Client: The target is a stress responsive protein from Hyphomicrobiales: MADPLLHCVFFRRKADVGDKALLALYGAFDHFVNGFDGASDFRAGPNESPEGLHRGFRDGFVIGFDSPEARDCYLEDPDHKALGARLIEMIDGGVEGLLVFDMAL

The starting binder is a nanobody, numbered sequentially along its chain: QVQLQESGGGLVQAGGSLRLSCAASERLFAYRRVGWFRQAPGREREFLAQITPGRGSPYYAESVKDRTTISRDNAKNTVYLEMNNLNADDTGIYFCAASNRKGATRPEDYHYWGQGTQVTVSS

Folding the sequences together gives this model.
Amino acid sequence: MADPLLHCVFFRRKADVGDKALLALYGAFDHFVNGFDGASDFRAGPNESPEGLHRGFRDGFVIGFDSPEARDCYLEDPDHKALGARLIEMIDGGVEGLLVFDMAL
Amino acid sequence: QVQLQESGGGLVQAGGSLRLSCAASERLFAYRRVGWFRQAPGREREFLAQITPGRGSPYYAESVKDRTTISRDNAKNTVYLEMNNLNADDTGIYFCAASNRKGATRPEDYHYWGQGTQVTVSS
């Protein structure tokens, strides 16, 4: 089924989490995405918007999926769950500091 | 998430053939590669073949490609492994497994496994 989508994850980083730790985690996500069927184009970085409308969500990443089914397989994958657990430890406020937005393309 | 289940094992005469079945849940079957591995006593699991979802593109380990066929029946959510010209070295437990990993040929690339079915080749 060819219904591509963009999986967007934005978050509030804990004050004690530095760029080095976050970049290491992004490298692990990128590697995982590159080897995962139906996933592509991991892109990550700081919120560079000059408008000041970030509400504390200063960091994030996006992943392309070929279909909602590929995204669902990704979300349930045990290695993705382990990466997600590492990410949650870096987020201020737990799930309240996490914003997930999946956009049909 | 429903499991993978192998069937079709048992005693086979040397020179004979086997046909194993791997029944899978619809969701696991529809969106994942299915592979077959075998494990001889005291050995690590050995990759034999895999098939991609959909119409299915097969891929075979070099050591068995000349006598092995992997196929899928999408109506039955089942993947088959056929292997001809069996010998004693083919004795072992045969597993089906599923993966979302590109180029998945190692056991660690597979996250969903069946219980296995014993194949014993007698002379």

Consultant: Every structure and binding effect here is a computed prediction, not a measurement.

Client: Does the S99H+R101S variant weaken or strengthen the binder's association with the target?

Consultant: Weakens it sharply, by prediction. In the binder's CDR3, Ser99 grazes target Asp37, while Arg101 lies against target Phe32 and Phe36 and forms salt bridges with Asp77 and Asp79. The variant has no reliable pose. Lost charge at 101 or added bulk at 99 could be responsible. The starting design remains the incumbent.

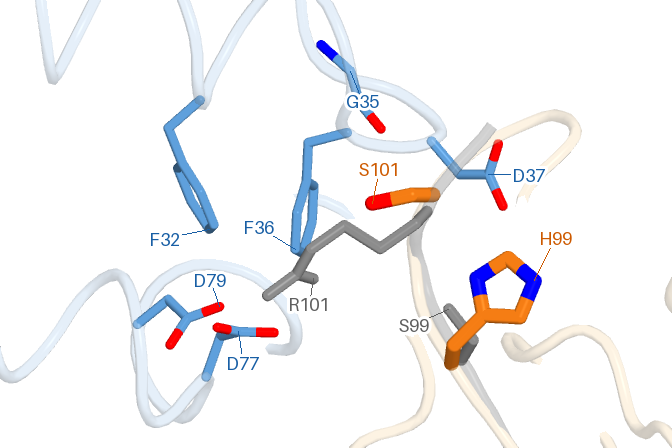
S99H+R101S, overlaid on the earlier pose near target Phe36, Asp37 and Asp79, with old side chains gray, new ones orange and target residues blue. Dashes in these pictures mark polar contacts in a single prediction; the text goes by what most predictions agree on, which may be fewer bonds.

Client: Verdict on R101K+Y112R?

Consultant: Predicted to be detrimental, with no dependable placement. Lysine keeps the charge at binder position 101 but lacks arginine's flat, branched tip. Binder Tyr112, also in CDR3, only brushes target Glu76, Asp77 and Pro78. Extra positive charge beside acids is apparently no guarantee of improvement.

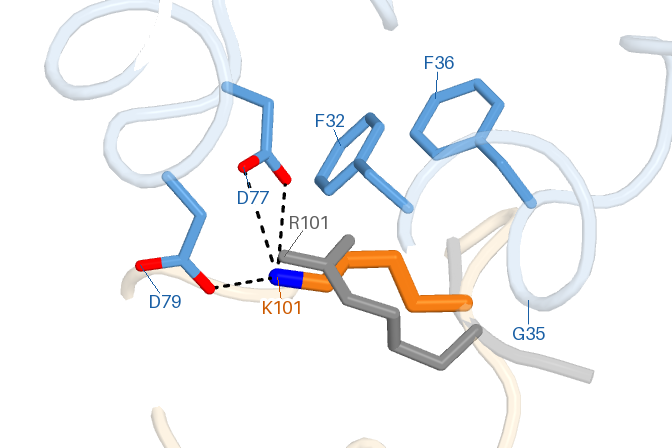
R101K beside target Phe32, Phe36, Asp77 and Asp79.

Client: What happens to binding in the Y31D+N100H variant?

Consultant: It likely goes down, and the pose becomes uncertain. Tyr31 in the binder's CDR1 rests on target Glu69, which an aspartate might repel. Asn100 in CDR3 sits against target Phe36 and makes a backbone-to-backbone hydrogen bond with Asp37, an arrangement histidine's ring might disturb.

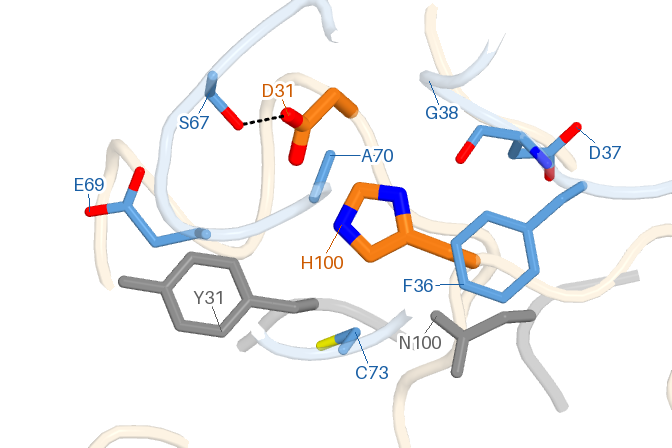
Y31D+N100H near target Phe36, Asp37 and Glu69.

Client: Does R33H+K102Q weaken or strengthen the association?

Consultant: It is predicted to weaken it greatly. Arg33 in the binder's CDR1 forms a salt bridge with target Asp37. Lys102 in CDR3 lies along target Gly35, Phe36 and Asp37, hydrogen-bonding to the backbones of Asn34 and Gly35. No convincing pose remains, perhaps because both replacements are shorter and largely uncharged.

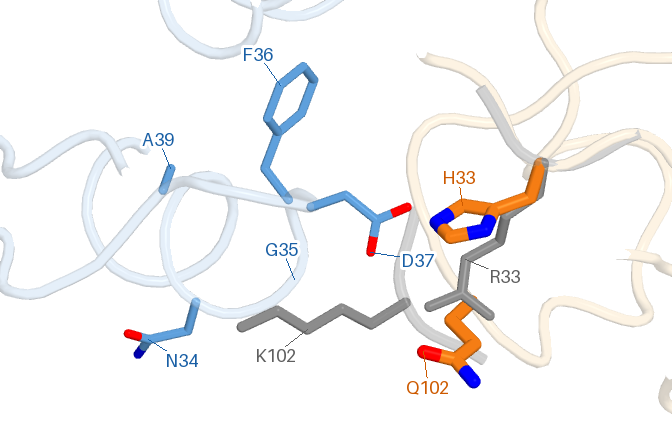
R33H+K102Q, overlaid on the earlier pose by target Asn34, Gly35 and Asp37.

Client: Verdict on R27G+R33K?

Consultant: Neutral in the predictions. The binder's CDR1 loses the salt bridge from Arg27 to target Glu76, and Gly27 makes no lasting contact. Lys33 keeps the bridge to target Asp37. This suggests that Arg27's bridge is dispensable here and that either long, positive side chain can serve at 33. The incumbent stays.

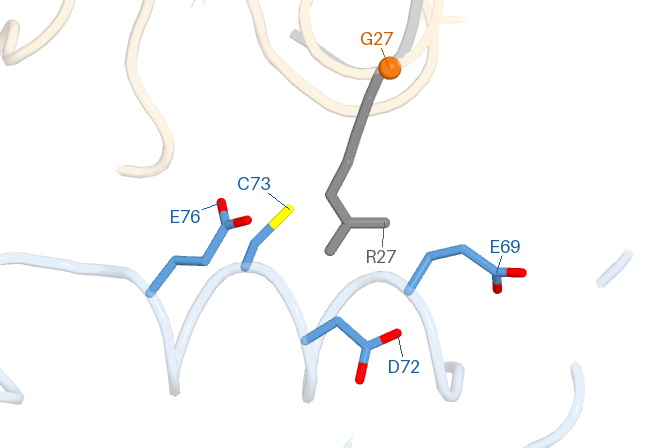
R27G near target Asp72 and Glu76.

Client: What happens to binding with R32N+R33Q?

Consultant: It likely drops steeply, with no trustworthy pose. Arg32 in the binder's CDR1 leans on target Cys73 and pairs with Glu76, while binder Arg33 pairs with target Asp37. Neutral amides can form hydrogen bonds but not salt bridges, a plausible handicap on this acidic surface.

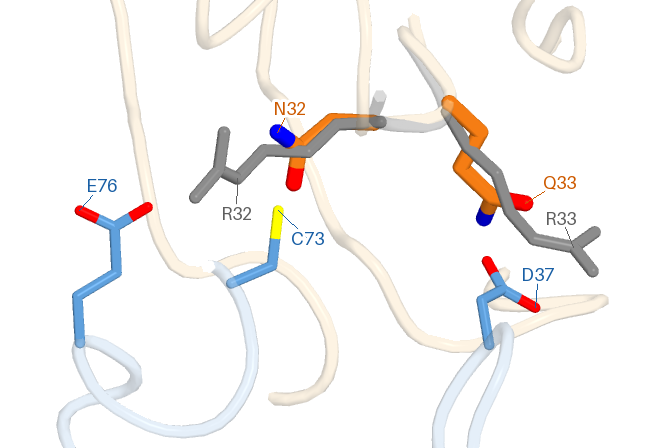
R32N+R33Q, overlaid on the earlier pose beside target Asp37, Cys73 and Glu76.

Client: Does Y31N+N100Y weaken or strengthen the association?

Consultant: Weakens it considerably, in the model, and the placement is unclear. Asparagine at binder position 31 offers less surface to target Glu69, while tyrosine at 100 may crowd the space beside target Phe36. Either could explain the result.

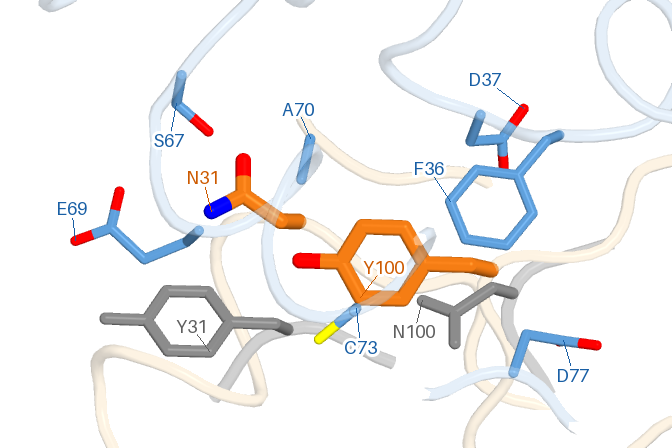
Y31N+N100Y near target Phe36, Asp37 and Glu69.

Client: Verdict on R27A+S99A?

Consultant: Detrimental, as computed, with no secure pose. The binder gives up Arg27's charge near target Glu76 and Ser99's hydroxyl near target Asp37. Since losing Arg27 is tolerated in R27G+R33K, that bridge alone is a poor explanation. The hydroxyl or the loops' shapes may matter.

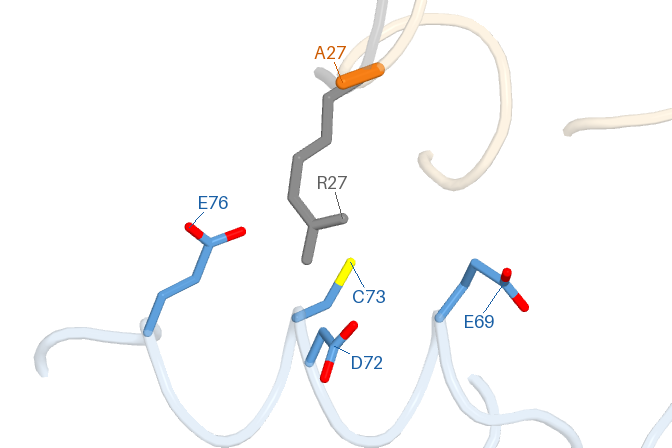
R27A near target Asp72 and Glu76.

Client: What happens to binding with S99T+R101K?

Consultant: It likely goes up. Binder Thr99 skims target Asp37 as serine does. Lys101 retains the salt bridge to target Asp79 but gives up Asp77 and the packing against Phe32 and Phe36. These contacts don't explain the gain. Threonine's branching might steady CDR3, but neither change is isolated. This variant becomes the incumbent.

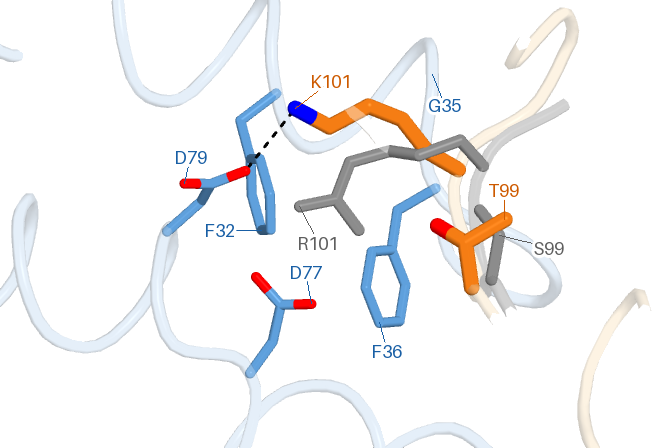
S99T+R101K near target Phe32, Phe36, Asp77 and Asp79.

Client: Does Y31S+R33N weaken or strengthen the association?

Consultant: The prediction is much weaker than the new incumbent, with no settled pose. The binder loses the ring resting on target Glu69 and the charge paired with target Asp37. Asparagine at 33, unlike lysine, cannot keep that salt bridge, which may contribute.

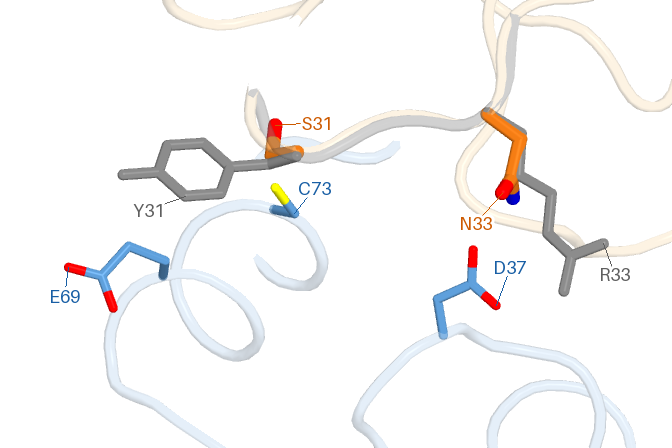
Y31S+R33N, overlaid on the earlier pose by target Asp37, Glu69 and Cys73.

Client: Verdict on K101R+H111N?

Consultant: Strongly detrimental, by prediction, and the pose is unreliable. Binder Lys101 pairs with target Asp79, while His111 in CDR3 rests on target Pro78 and hydrogen-bonds to Asp79. Arginine at 101 is compatible with the starting pose, so suspicion falls on losing the histidine ring, though arginine might also suit Thr99 poorly.

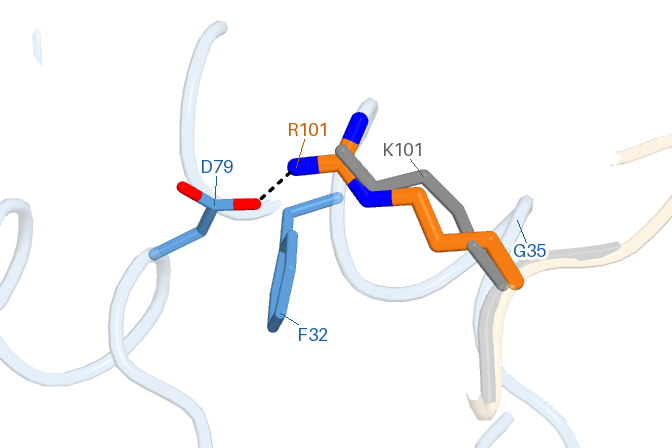
K101R near target Phe32, Gly35 and Asp79.

Client: What happens to binding with K102S+Y112R?

Consultant: It likely falls a long way, with no credible placement. Serine is probably too short to lie along target Gly35 and Asp37 as binder Lys102 does. Binder Tyr112 only grazes target Glu76 here, but Y112R also appears in an earlier losing variant, so it may share the blame.

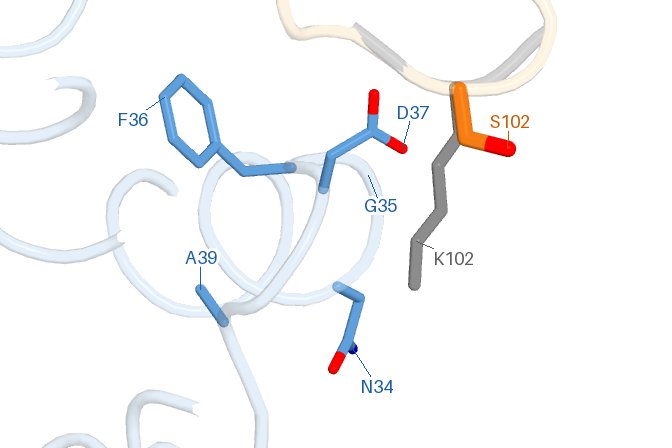
K102S, overlaid on the earlier pose beside target Asn34, Gly35 and Asp37.

Client: Does N100Q+H111D weaken or strengthen the association?

Consultant: Weakens it markedly, in the predictions, leaving the pose in doubt. In the incumbent, binder Asn100 nestles against target Phe36 and Cys73, where glutamine may be too long. Aspartate at binder position 111 would lose the ring on target Pro78 and put a negative charge beside Asp79.

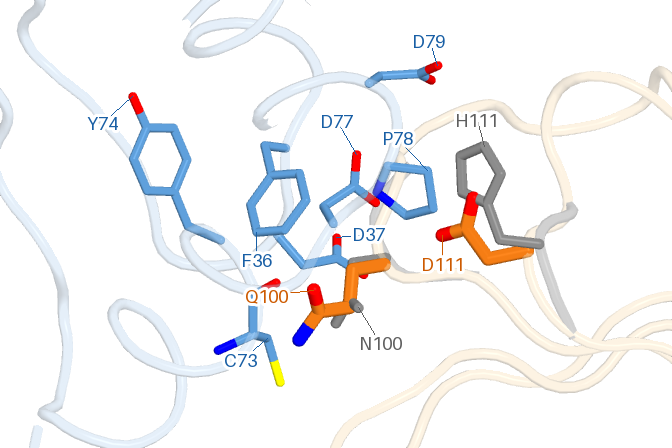
N100Q+H111D, overlaid on the earlier pose near target Phe36, Cys73, Pro78 and Asp79.

Client: Verdict on A30P+R55D?

Consultant: Predicted to be highly beneficial. Neither binder position, 30 in CDR1 or 55 in CDR2, holds a steady target contact before or after, but the interface shifts. Binder Arg27 switches its salt bridge from target Glu76 to Asp72, and binder Leu28 settles onto target Glu69. Less favorably, binder Glu26 approaches the like-charged target Glu76, and binder Lys101 loses its bridge to target Asp79. Proline may stiffen CDR1 into a useful shape, though R55D's share cannot be separated. This variant becomes the incumbent.

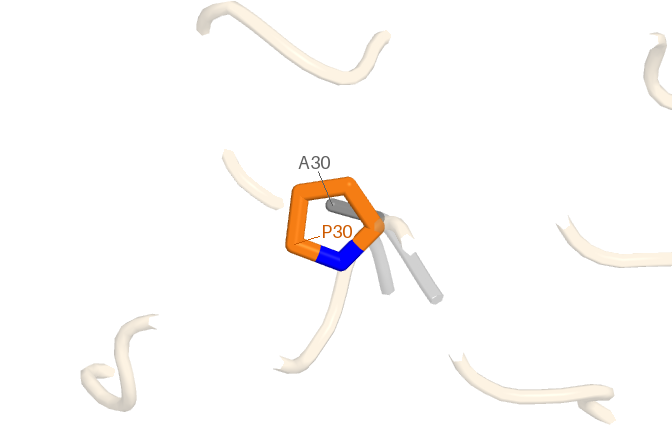
A30P, with no target residue close enough to be drawn.

Client: What happens to binding with R32D+Y112N?

Consultant: It likely goes far down, with no dependable pose. Binder Arg32 still lies on target Cys73 and pairs with Glu76, so aspartate could turn attraction into repulsion. The binder also loses Tyr112's ring, which lightly touches target Glu76, Asp77 and Pro78.

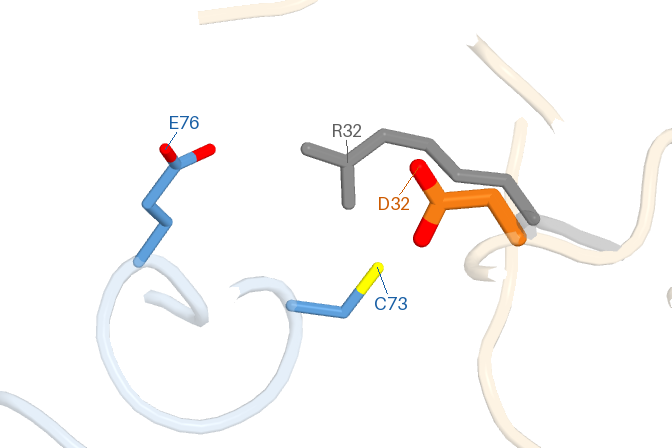
R32D, overlaid on the earlier pose beside target Cys73 and Glu76.

Client: Does Y31L+K102Y weaken or strengthen the association?

Consultant: It is expected to weaken it severely, and no clear pose emerges. Leucine at binder position 31 is hydrophobic but lacks the flat ring that meets target Glu69. Tyrosine at 102 puts an uncharged ring where flexible lysine follows the target from Asn34 to Asp37, so it may fit poorly.

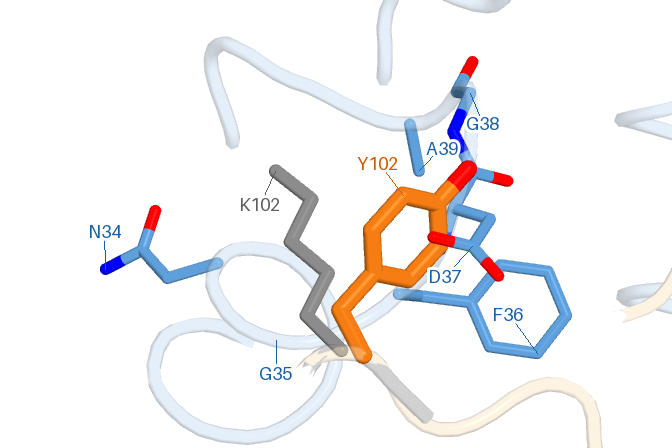
K102Y, overlaid on the earlier pose along target Asn34, Gly35, Phe36 and Asp37.

Client: Verdict on L28I+K102N?

Consultant: Very detrimental, as modelled, with an uncertain placement. Leu28 in the binder's CDR1 now fits against target Glu69, Asp72 and Cys73, and isoleucine's earlier branch could spoil that fit. Asparagine at binder position 102, like every replacement tried there, lacks lysine's charge and flexible reach, though none is tested alone.

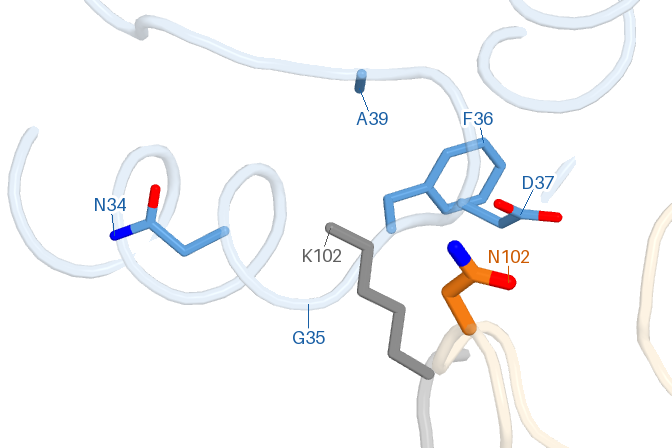
K102N near target Asn34, Gly35, Phe36 and Asp37.

Client: Which design is best overall?

Consultant: The incumbent carrying A30P+R55D+S99T+R101K, predicted to bind far better than the start, with a confidently modelled interface: QVQLQESGGGLVQAGGSLRLSCAASERLFPYRRVGWFRQAPGREREFLAQITPGDGSPYYAESVKDRTTISRDNAKNTVYLEMNNLNADDTGIYFCAATNKKGATRPEDYHYWGQGTQVTVSS

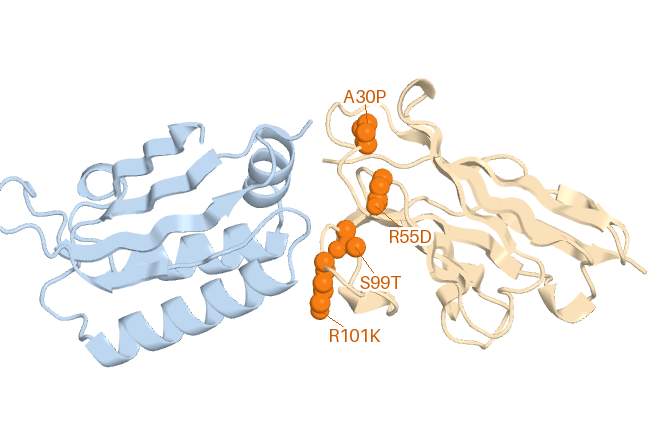
The whole final complex, with the target pale blue, the binder pale orange and side chains that differ from the start as orange spheres.

Client: What does this target want from a binder?

Consultant: The predictions favor well-placed positive side chains and close packing on an acidic surface. Along the target's helix, binder Arg32 pairs with Glu76 and, more dispensably, Arg27 with Asp72. Binder Leu28 and Tyr31 supply a hydrophobic side chain and an aromatic ring against target Glu69.

Around target Asp37, they favor arginine or lysine at binder position 33, compact Asn100 with its backbone hydrogen bond, and long, positive Lys102 reaching the backbone of target Asn34 and Gly35. Binder Pro53 also rests on target Asp37, while binder His111 offers a ring to target Pro78 and a hydrogen bond to Asp79. Support matters too: Thr99 with Lys101, and Pro30 with Asp55, improve predicted binding while making no new contacts of their own.

The predictions discourage removing the charge at binder positions 32, 33 or 102, enlarging 100, replacing the rings at 31, 111 or 112, and placing acids directly opposite the target's acids. Because the changes come in pairs, these preferences for individual positions remain inferences.